# Nanobody mutations against a phage ABA sandwich domain-containing protein

Target, a bacterial protein or one domain of it: MPKMPLWKTPKDIAKALEDGDGFWEDERWSPIMLIVMSGTEYEGREISVAWQIEFDPSEDVFEAANARLEDKEIDPDGYGWGEYIQKAIQESNPVLAKRLHTTDCELGTCVIWVESEDDCRALLEATWKLIFTE

Starting nanobody, numbered sequentially rather than by an antibody scheme: QVQLVESGGGLVQPGGSLRLSCAASGFKSLRLIYSWVRQAPGEGFEWVSSINRNGDTEDGDSAKGRFTTSRDDAKNTLYLQMSNLQPEDTGVYYCATLFKGGGGYRLLSWGQGTQVTVSS

Folding the sequences together gives this model.
């Protein structure tokens, strides 16, 4: 069972993003990718920073987690994982659940993003536990 | 950062073929989309084709039936196989990387371009 990484981000995320041409990523959460990106306009609101997690559920490391989703009659693809994660968070942290953006999910990739570091930490830690400790 | 280097351009006769390459390095997101874009002399940019990490392609009208986009993940390289080239295909061909995330598309990088000249 892999050990969850410590949450660690740049002290000045705006500077890290400028240095990375609008992006900063953290590979320590592999097989989940953590990507932070410069803000954009989203649905008529200005967002200062977008915090994204993504993973490819077809990778072998997800085999056991995917089997658990199949037992629940959930397809273990990017759409099914996105829906499952959102529902799981709804039970434990309904405020966070309302802030998740899951519409970028695809068949081959689960993609969830949020608008703050604290929400991203909560999202990423919850997702890690759903994959590796259930 | 993503770095992109195009190669494989040159002078060909009408009806000829070329294979362009784009060597990519850097950023590892699963959400990268690679595109081929071209610019004829004195004209704007024209989208040629795109390919995602899974190998799914979309082609512009000028590419359908003549050009094939592919990728080699082991070499981190994109290819544009062009066939039945015509003088109107003359231009500078660029590869570009887009990232789909955070509710939108973001341009990451452009290459320097490679010249394709189709001369009768």
């Amino acid at each position: 069972m892999p050990k969850m990484p410590l949450w660690k981000t740049p002290k000045d995320i705006a500077k890290a993003l400028e240095d990375g041409d609008g992006f900063w990523e953290d590979e320590r959460w592999s097989p989940i990718m953590l990507i932070v990106m410069s803000g954009t306009e989203y649905e008529g609101r200005e967002i200062s920073v977008a915090w994204q997690i993504e993973f490819d559920p077809s990778e072998d490391v997800f085999e056991a987690a995917n089997a658990r989703l199949e037992d629940k009659e959930i397809d273990p693809d990017g759409y099914g994982w996105g829906e499952y994660i959102q529902k799981a968070i709804q039970e434990s942290n309904p405020v966070l659940a309302k802030r998740l953006h899951t519409t970028d999910c695809e068949l081959g990739t689960c993609v969830i993003w949020v608008e703050s570091e604290d929400d991203c930490r909560a999202l990423l830690e919850a997702t890690w536990k759903l994959i590796f400790t259930e | 950062q993503v770095q992109l280097v195009e190669s494989g351009g040159g002078l060909v006769q009408p009806g000829g073929s070329l294979r362009l390459s784009c060597a990519a390095s850097g950023f590892k997101s699963l959400r990268l989309i690679y595109s081929w874009v071209r610019q004829a002399p004195g004209e704007g940019f024209e989208w040629v084709s795109s390919i995602n990490r899974n190998g799914d392609t979309e082609d512009g009208d000028s590419a359908k039936g003549r050009f094939t986009t592919s990728r080699d993940d082991a070499k981190n390289t994109l290819y544009l196989q062009m066939s039945n080239l015509q003088p109107e295909d003359t231009g500078v061909y660029y590869c570009a990387t887009l990232f789909k995330g955070g509710g939108g598309y973001r341009l990451l990088s452009w290459g320097q371009g490679t010249q394709v000249t189709v001369s009768s």

The site spans target strands and the acidic loops around them. The strands display hydrophobic Phe23, Ile35 and Met37 along with polar Gln52 and Glu54, while the loops supply Asp56, Asp104 and Glu106. The nanobody engages them mainly through CDR1 and CDR3, with CDR2 reaching target Asp56.

All structures and outcomes here come from computer prediction, and none from experiment. Each variant is built on the baseline, the best design up to that point, and compared with it.

## G102A and L108D

Were the binder to take on G102A and L108D, the predicted result would be a loss of binding. In the baseline's CDR3, the Gly102 backbone hydrogen-bonds to target Gln52, and Leu108 rests against target Phe23. The variant has no reliable pose. A carboxylate beside an aromatic ring is a plausible liability, but either mutation could be responsible.

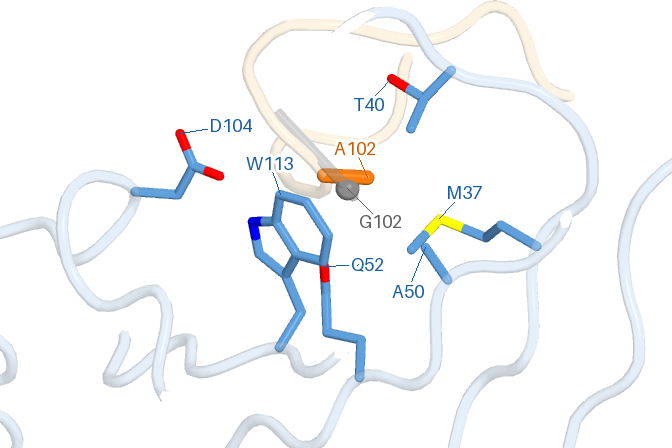
G102A near target Met37, Gln52 and Trp113, with the old side chain gray, the new one orange and target residues blue. Here and below, any dashes link polar atoms that lie close in one sampled model; only those that persist from model to model count as bonds in the text.

## F99M and G102T

With F99M and G102T in place, predicted binding falls sharply. Binder Phe99 normally lies against target Phe23, Ile35 and Met37. Methionine replaces its rigid ring with a flexible chain, while threonine adds a branch close to the CDR3 backbone. The complex cannot be modelled with confidence, so the cause remains open.

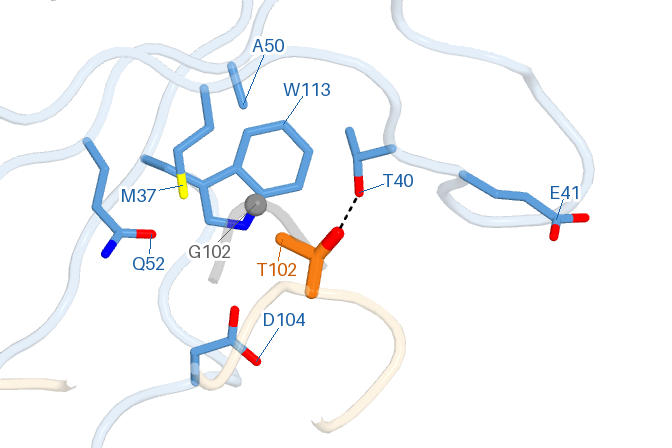
G102T among target Met37, Thr40, Gln52 and Trp113.

## R53H and N54D

The predicted affinity of the R53H and N54D variant comes out ahead of the baseline. In CDR2, His53 trades arginine's salt bridge with target Asp56 for a hydrogen bond. Asn54 had no stable partner, whereas Asp54 touches target Gly108 and hydrogen-bonds to its backbone, despite the like charge of target Glu106 nearby. A closer fit to this loop may explain the gain. Both mutations carry forward.

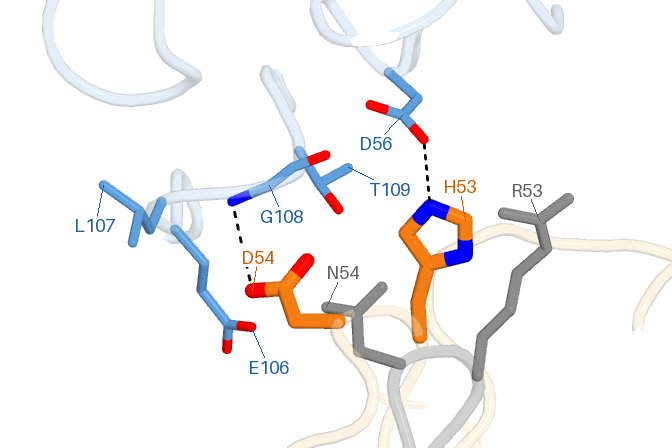
R53H and N54D beside target Asp56, Glu106 and Gly108.

## F27E, S29T, D54Q and G103I

The sequence containing F27E, S29T, D54Q and G103I is predicted to bind much more loosely. Binder Phe27 had covered target Phe23, Glu25 and Ile35, an unpromising place for a negative charge. The other mutations alter binder Ser29, which hydrogen-bonds to target Glu54, Asp54 beside target Gly108, and the lightly engaged Gly103. No dependable pose emerges to separate their effects.

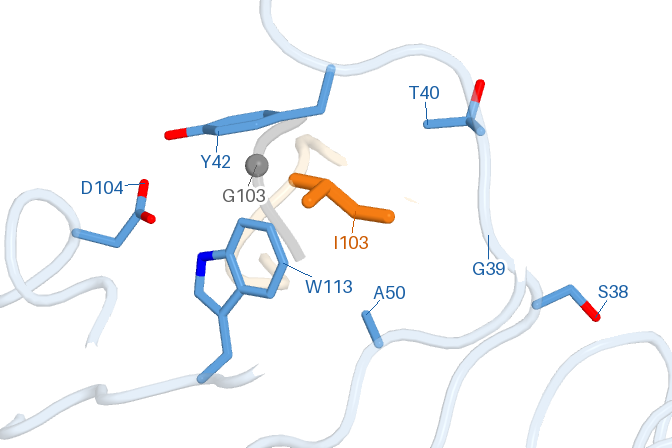
G103I near target Tyr42, Asp104 and Trp113.

## G102M

Were the binder to take on G102M, the expected result would be an improvement in binding. Glycine offered only a backbone hydrogen bond to target Gln52. Methionine reaches target Thr40, Tyr42, Ile47, Ala50 and Trp113, and its backbone now bonds to target Asp104. Burying this largely nonpolar surface probably outweighs what is lost elsewhere, including binder Asp54's bond to target Gly108. Met102 joins the baseline.

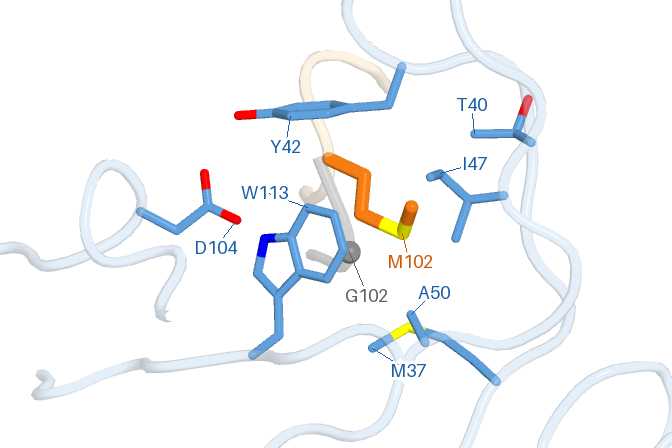
G102M among target Thr40, Tyr42, Ile47, Ala50 and Trp113.

## L30V

With L30V in place, predicted binding drops steeply. CDR1's Leu30 nestles among target Met33, Glu54, Phe55, Asp56 and Thr109, with a backbone hydrogen bond to target Glu54. Valine keeps no lasting contact, and binder His53 also lets go of target Asp56. Valine is hydrophobic too, so its shorter reach and branching next to the backbone are the likely problems.

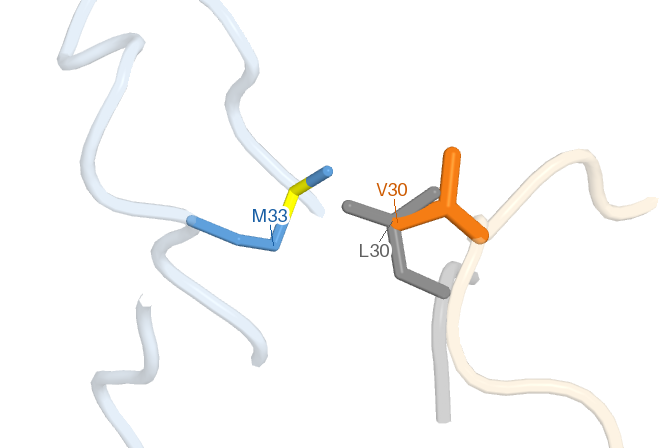
L30V near target Met33, with the old binder laid onto the new pose.

## L30R, G101S, R106K and L108A

In predicted affinity, the variant with L30R, G101S, R106K and L108A comes out behind. Arg30 forms a salt bridge with target Asp56 and a hydrogen bond to target Thr109, but gives up most of leucine's packing, and binder His53 loses its partner. In CDR3, Ser101 gains a hydrogen bond to target Gln52, Lys106 still bonds to target Ser38, and Ala108 still touches target Phe23. Losing Leu30 is a likely cost, though it is not isolated here.

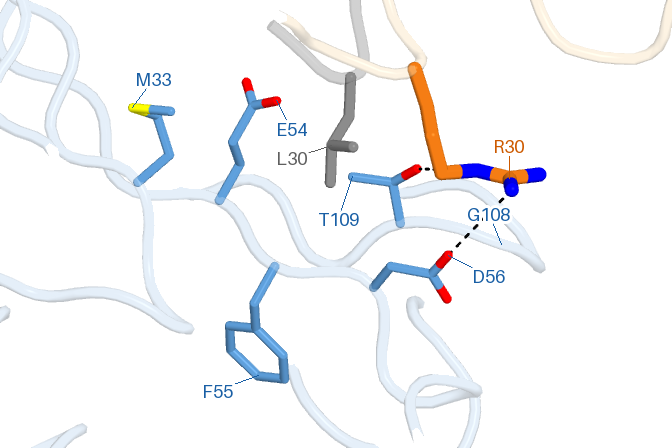
L30R beside target Glu54, Phe55, Asp56 and Thr109.

## D54N and F99I

The sequence containing D54N and F99I is modelled as binding more loosely. Restoring binder Asn54 removes the like-charge pairing with target Glu106 but supplies no stable contact. Ile99 keeps target Phe23 and exchanges target Met37 for Ile35. Isoleucine may cover this patch less well than a flat ring, although the reversion could also contribute.

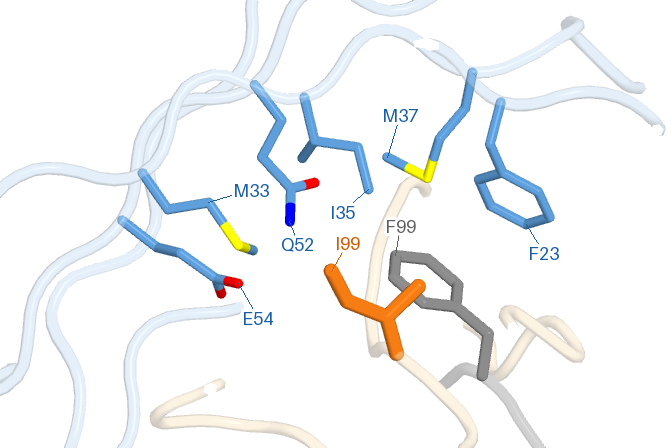
F99I against target Phe23, Ile35 and Met37.

## K28S and L108G

Were the binder to take on K28S and L108G, binding would be expected to weaken. Binder Lys28 only grazes the target, as does its replacement, while Gly108 loses most of leucine's contact with target Phe23. The pose shifts, and binder Phe27 leaves target Phe23, Glu25 and Ile35. Leu108 may therefore help hold the nanobody in register, but K28S could play a part.

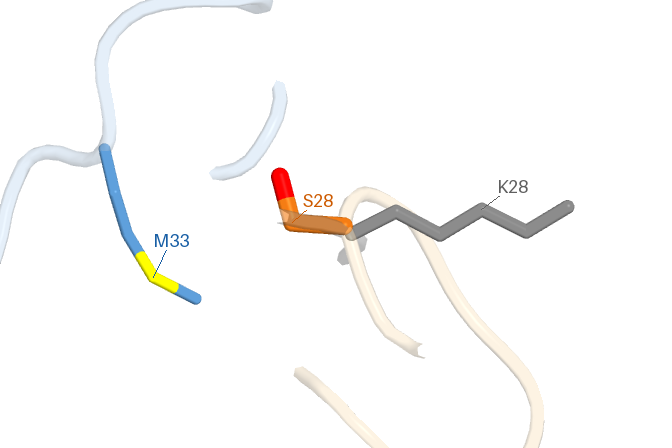
K28S near target Met33, with the old binder laid onto the new pose.

## H53E and F99Y

With H53E and F99Y in place, computed binding falls a long way. Glu53 loses histidine's hydrogen bond to target Asp56, plausibly because the carboxylates repel. Tyr99 keeps the ring's packing and adds hydrogen bonds to target Gln52 and Glu54, yet binder Leu30 pulls away from target Met33, Glu54 and Phe55. Either mutation might unseat CDR1, and the added bonds do not compensate.

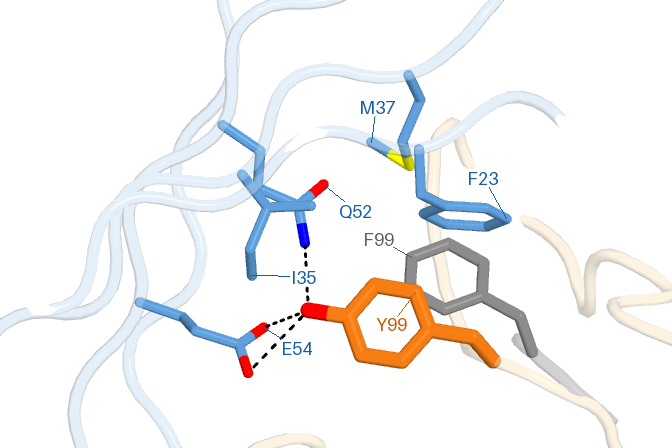
F99Y among target Phe23, Met37, Gln52 and Glu54.

## L30V and R106K

The predicted affinity of the L30V and R106K variant comes out far behind. Binder Val30 merely brushes target Glu54. Lys106 loses arginine's hydrogen bonds to target Ser38 and most of its contact with target Phe23. L30V alone already causes a large predicted loss, so the lysine's share is unclear.

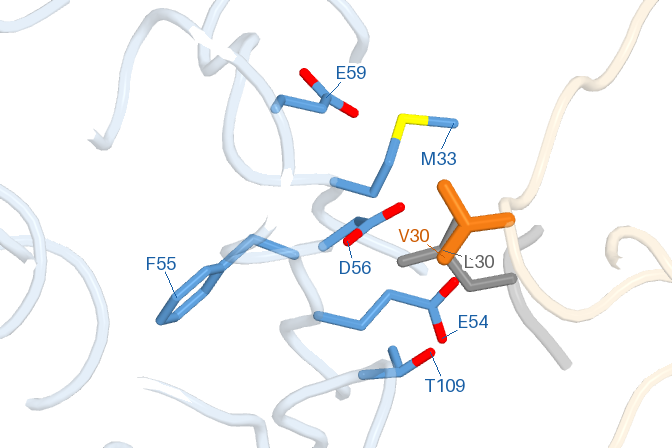
L30V near target Glu54, Phe55, Asp56 and Thr109.

## F99P and M102I

The sequence containing F99P and M102I is expected to bind far more loosely, and it yields no trustworthy pose. Proline removes the ring that meets target Phe23 and Met37 and constrains the CDR3 backbone. Isoleucine may fit less well than methionine into the pocket by target Trp113. Either explanation is possible.

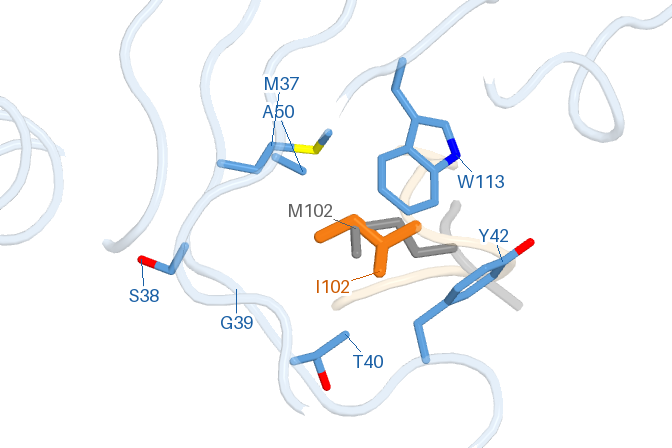
M102I near target Thr40, Tyr42, Ala50 and Trp113.

## F27L, G101S, M102L and R106F

Were the binder to take on F27L, G101S, M102L and R106F, the predicted result would be stronger binding. Leu102 retains target Thr40, Ala50 and Trp113 and the backbone bond to Asp104, exchanging target Tyr42 and Ile47 for Met37. Ser101 adds a hydrogen bond to target Gln52. Phe106 leaves arginine's partners, target Phe23 and Ser38, for Thr40, while Leu27 keeps target Phe23 and Glu25.

CDR1 also gains hydrogen bonds involving target Glu25 and Asp104. The benefit may be spread over both loops, and no single mutation can be credited. All four enter the baseline.

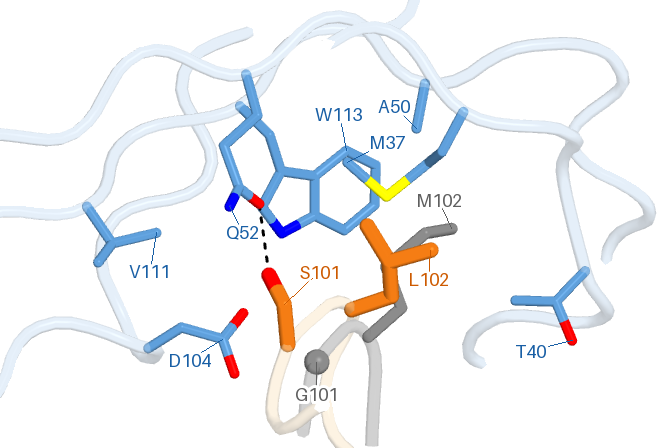
M102L and G101S among target Met37, Ala50, Gln52 and Trp113.

## K28Y, L30F, R31Y and F99M

With K28Y, L30F, R31Y and F99M in place, predicted binding falls heavily, and the pose moves. Binder Lys28 and Arg31 give up salt bridges with target Glu27 and Glu106, respectively, and both tyrosines settle against target Met33. Phe30 finds no stable contact, and Met99 loses target Phe23. Aromatic bulk in CDR1 seems a poor substitute for matching charge and shape, though F99M may contribute.

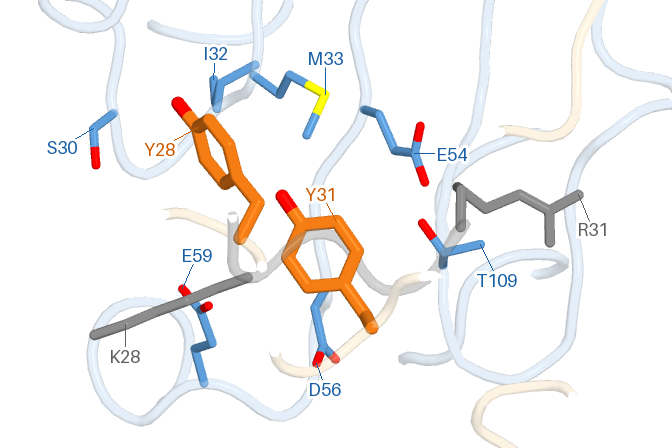
K28Y and R31Y near target Met33, Glu54 and Asp56, with the old binder laid onto the new pose.

## S29G, L30P, R31N and S101A

In predicted affinity, the variant with S29G, L30P, R31N and S101A trails the baseline by a wide margin. It removes the serine hydroxyls facing target Glu54 and Gln52, the charge paired with target Glu106, and the leucine anchoring CDR1. Proline also cannot donate a backbone hydrogen bond. Without a credible pose, these remain candidate explanations.

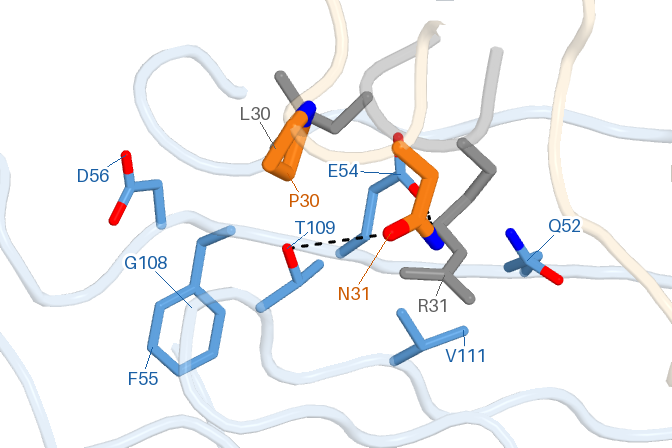
L30P and R31N near target Glu54, Asp56, Thr109 and Val111.

## The final design

The best design differs from the start by F27L, R53H, N54D, G101S, G102L and R106F. It is predicted to bind far better, with a confidently modelled interface.

Final sequence: QVQLVESGGGLVQPGGSLRLSCAASGLKSLRLIYSWVRQAPGEGFEWVSSINHDGDTEDGDSAKGRFTTSRDDAKNTLYLQMSNLQPEDTGVYYCATLFKSLGGYFLLSWGQGTQVTVSS

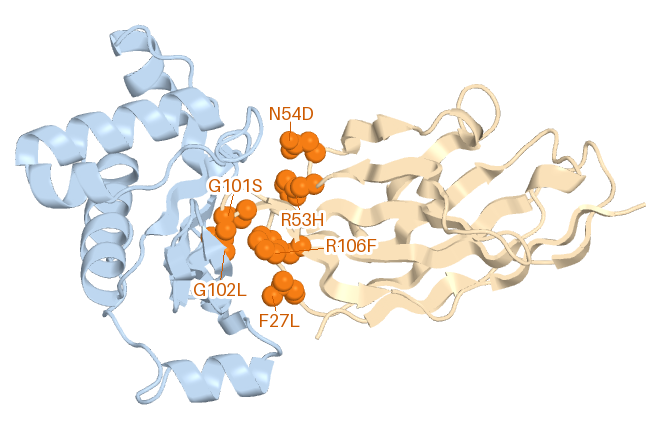
The final complex, with the target pale blue, the binder pale orange and side chains that differ from the start as orange spheres.

## What this target wants

The clearest evidence comes from two binder positions mutated alone. The predictions favor leucine at 30, seated against target Glu54, Phe55, Asp56 and Thr109. At 102 they favor a hydrophobic side chain that reaches target Ala50 and Trp113: methionine helps by itself, and leucine serves in the best combination.

The remaining preferences rest on combined mutations and modelled contacts. The predictions favor Phe99 over target Phe23 and Met37, flanked by hydrophobic residues at binder positions 27 and 108. Around this core, binder Lys28, Arg31 and Lys100 pair with target carboxylates, while Ser29, His53 and Ser101 hydrogen-bond to target Glu54, Asp56 and Gln52, respectively.

The predictions argue against shortening Leu30 and, less directly, against replacing Phe99, putting proline at either position, or placing acids opposite target Phe23 or at binder position 53. Charge alone is an incomplete guide, since the best design keeps binder Asp54 close to target Asp56. New polar bonds appear most useful when the hydrophobic anchors stay seated.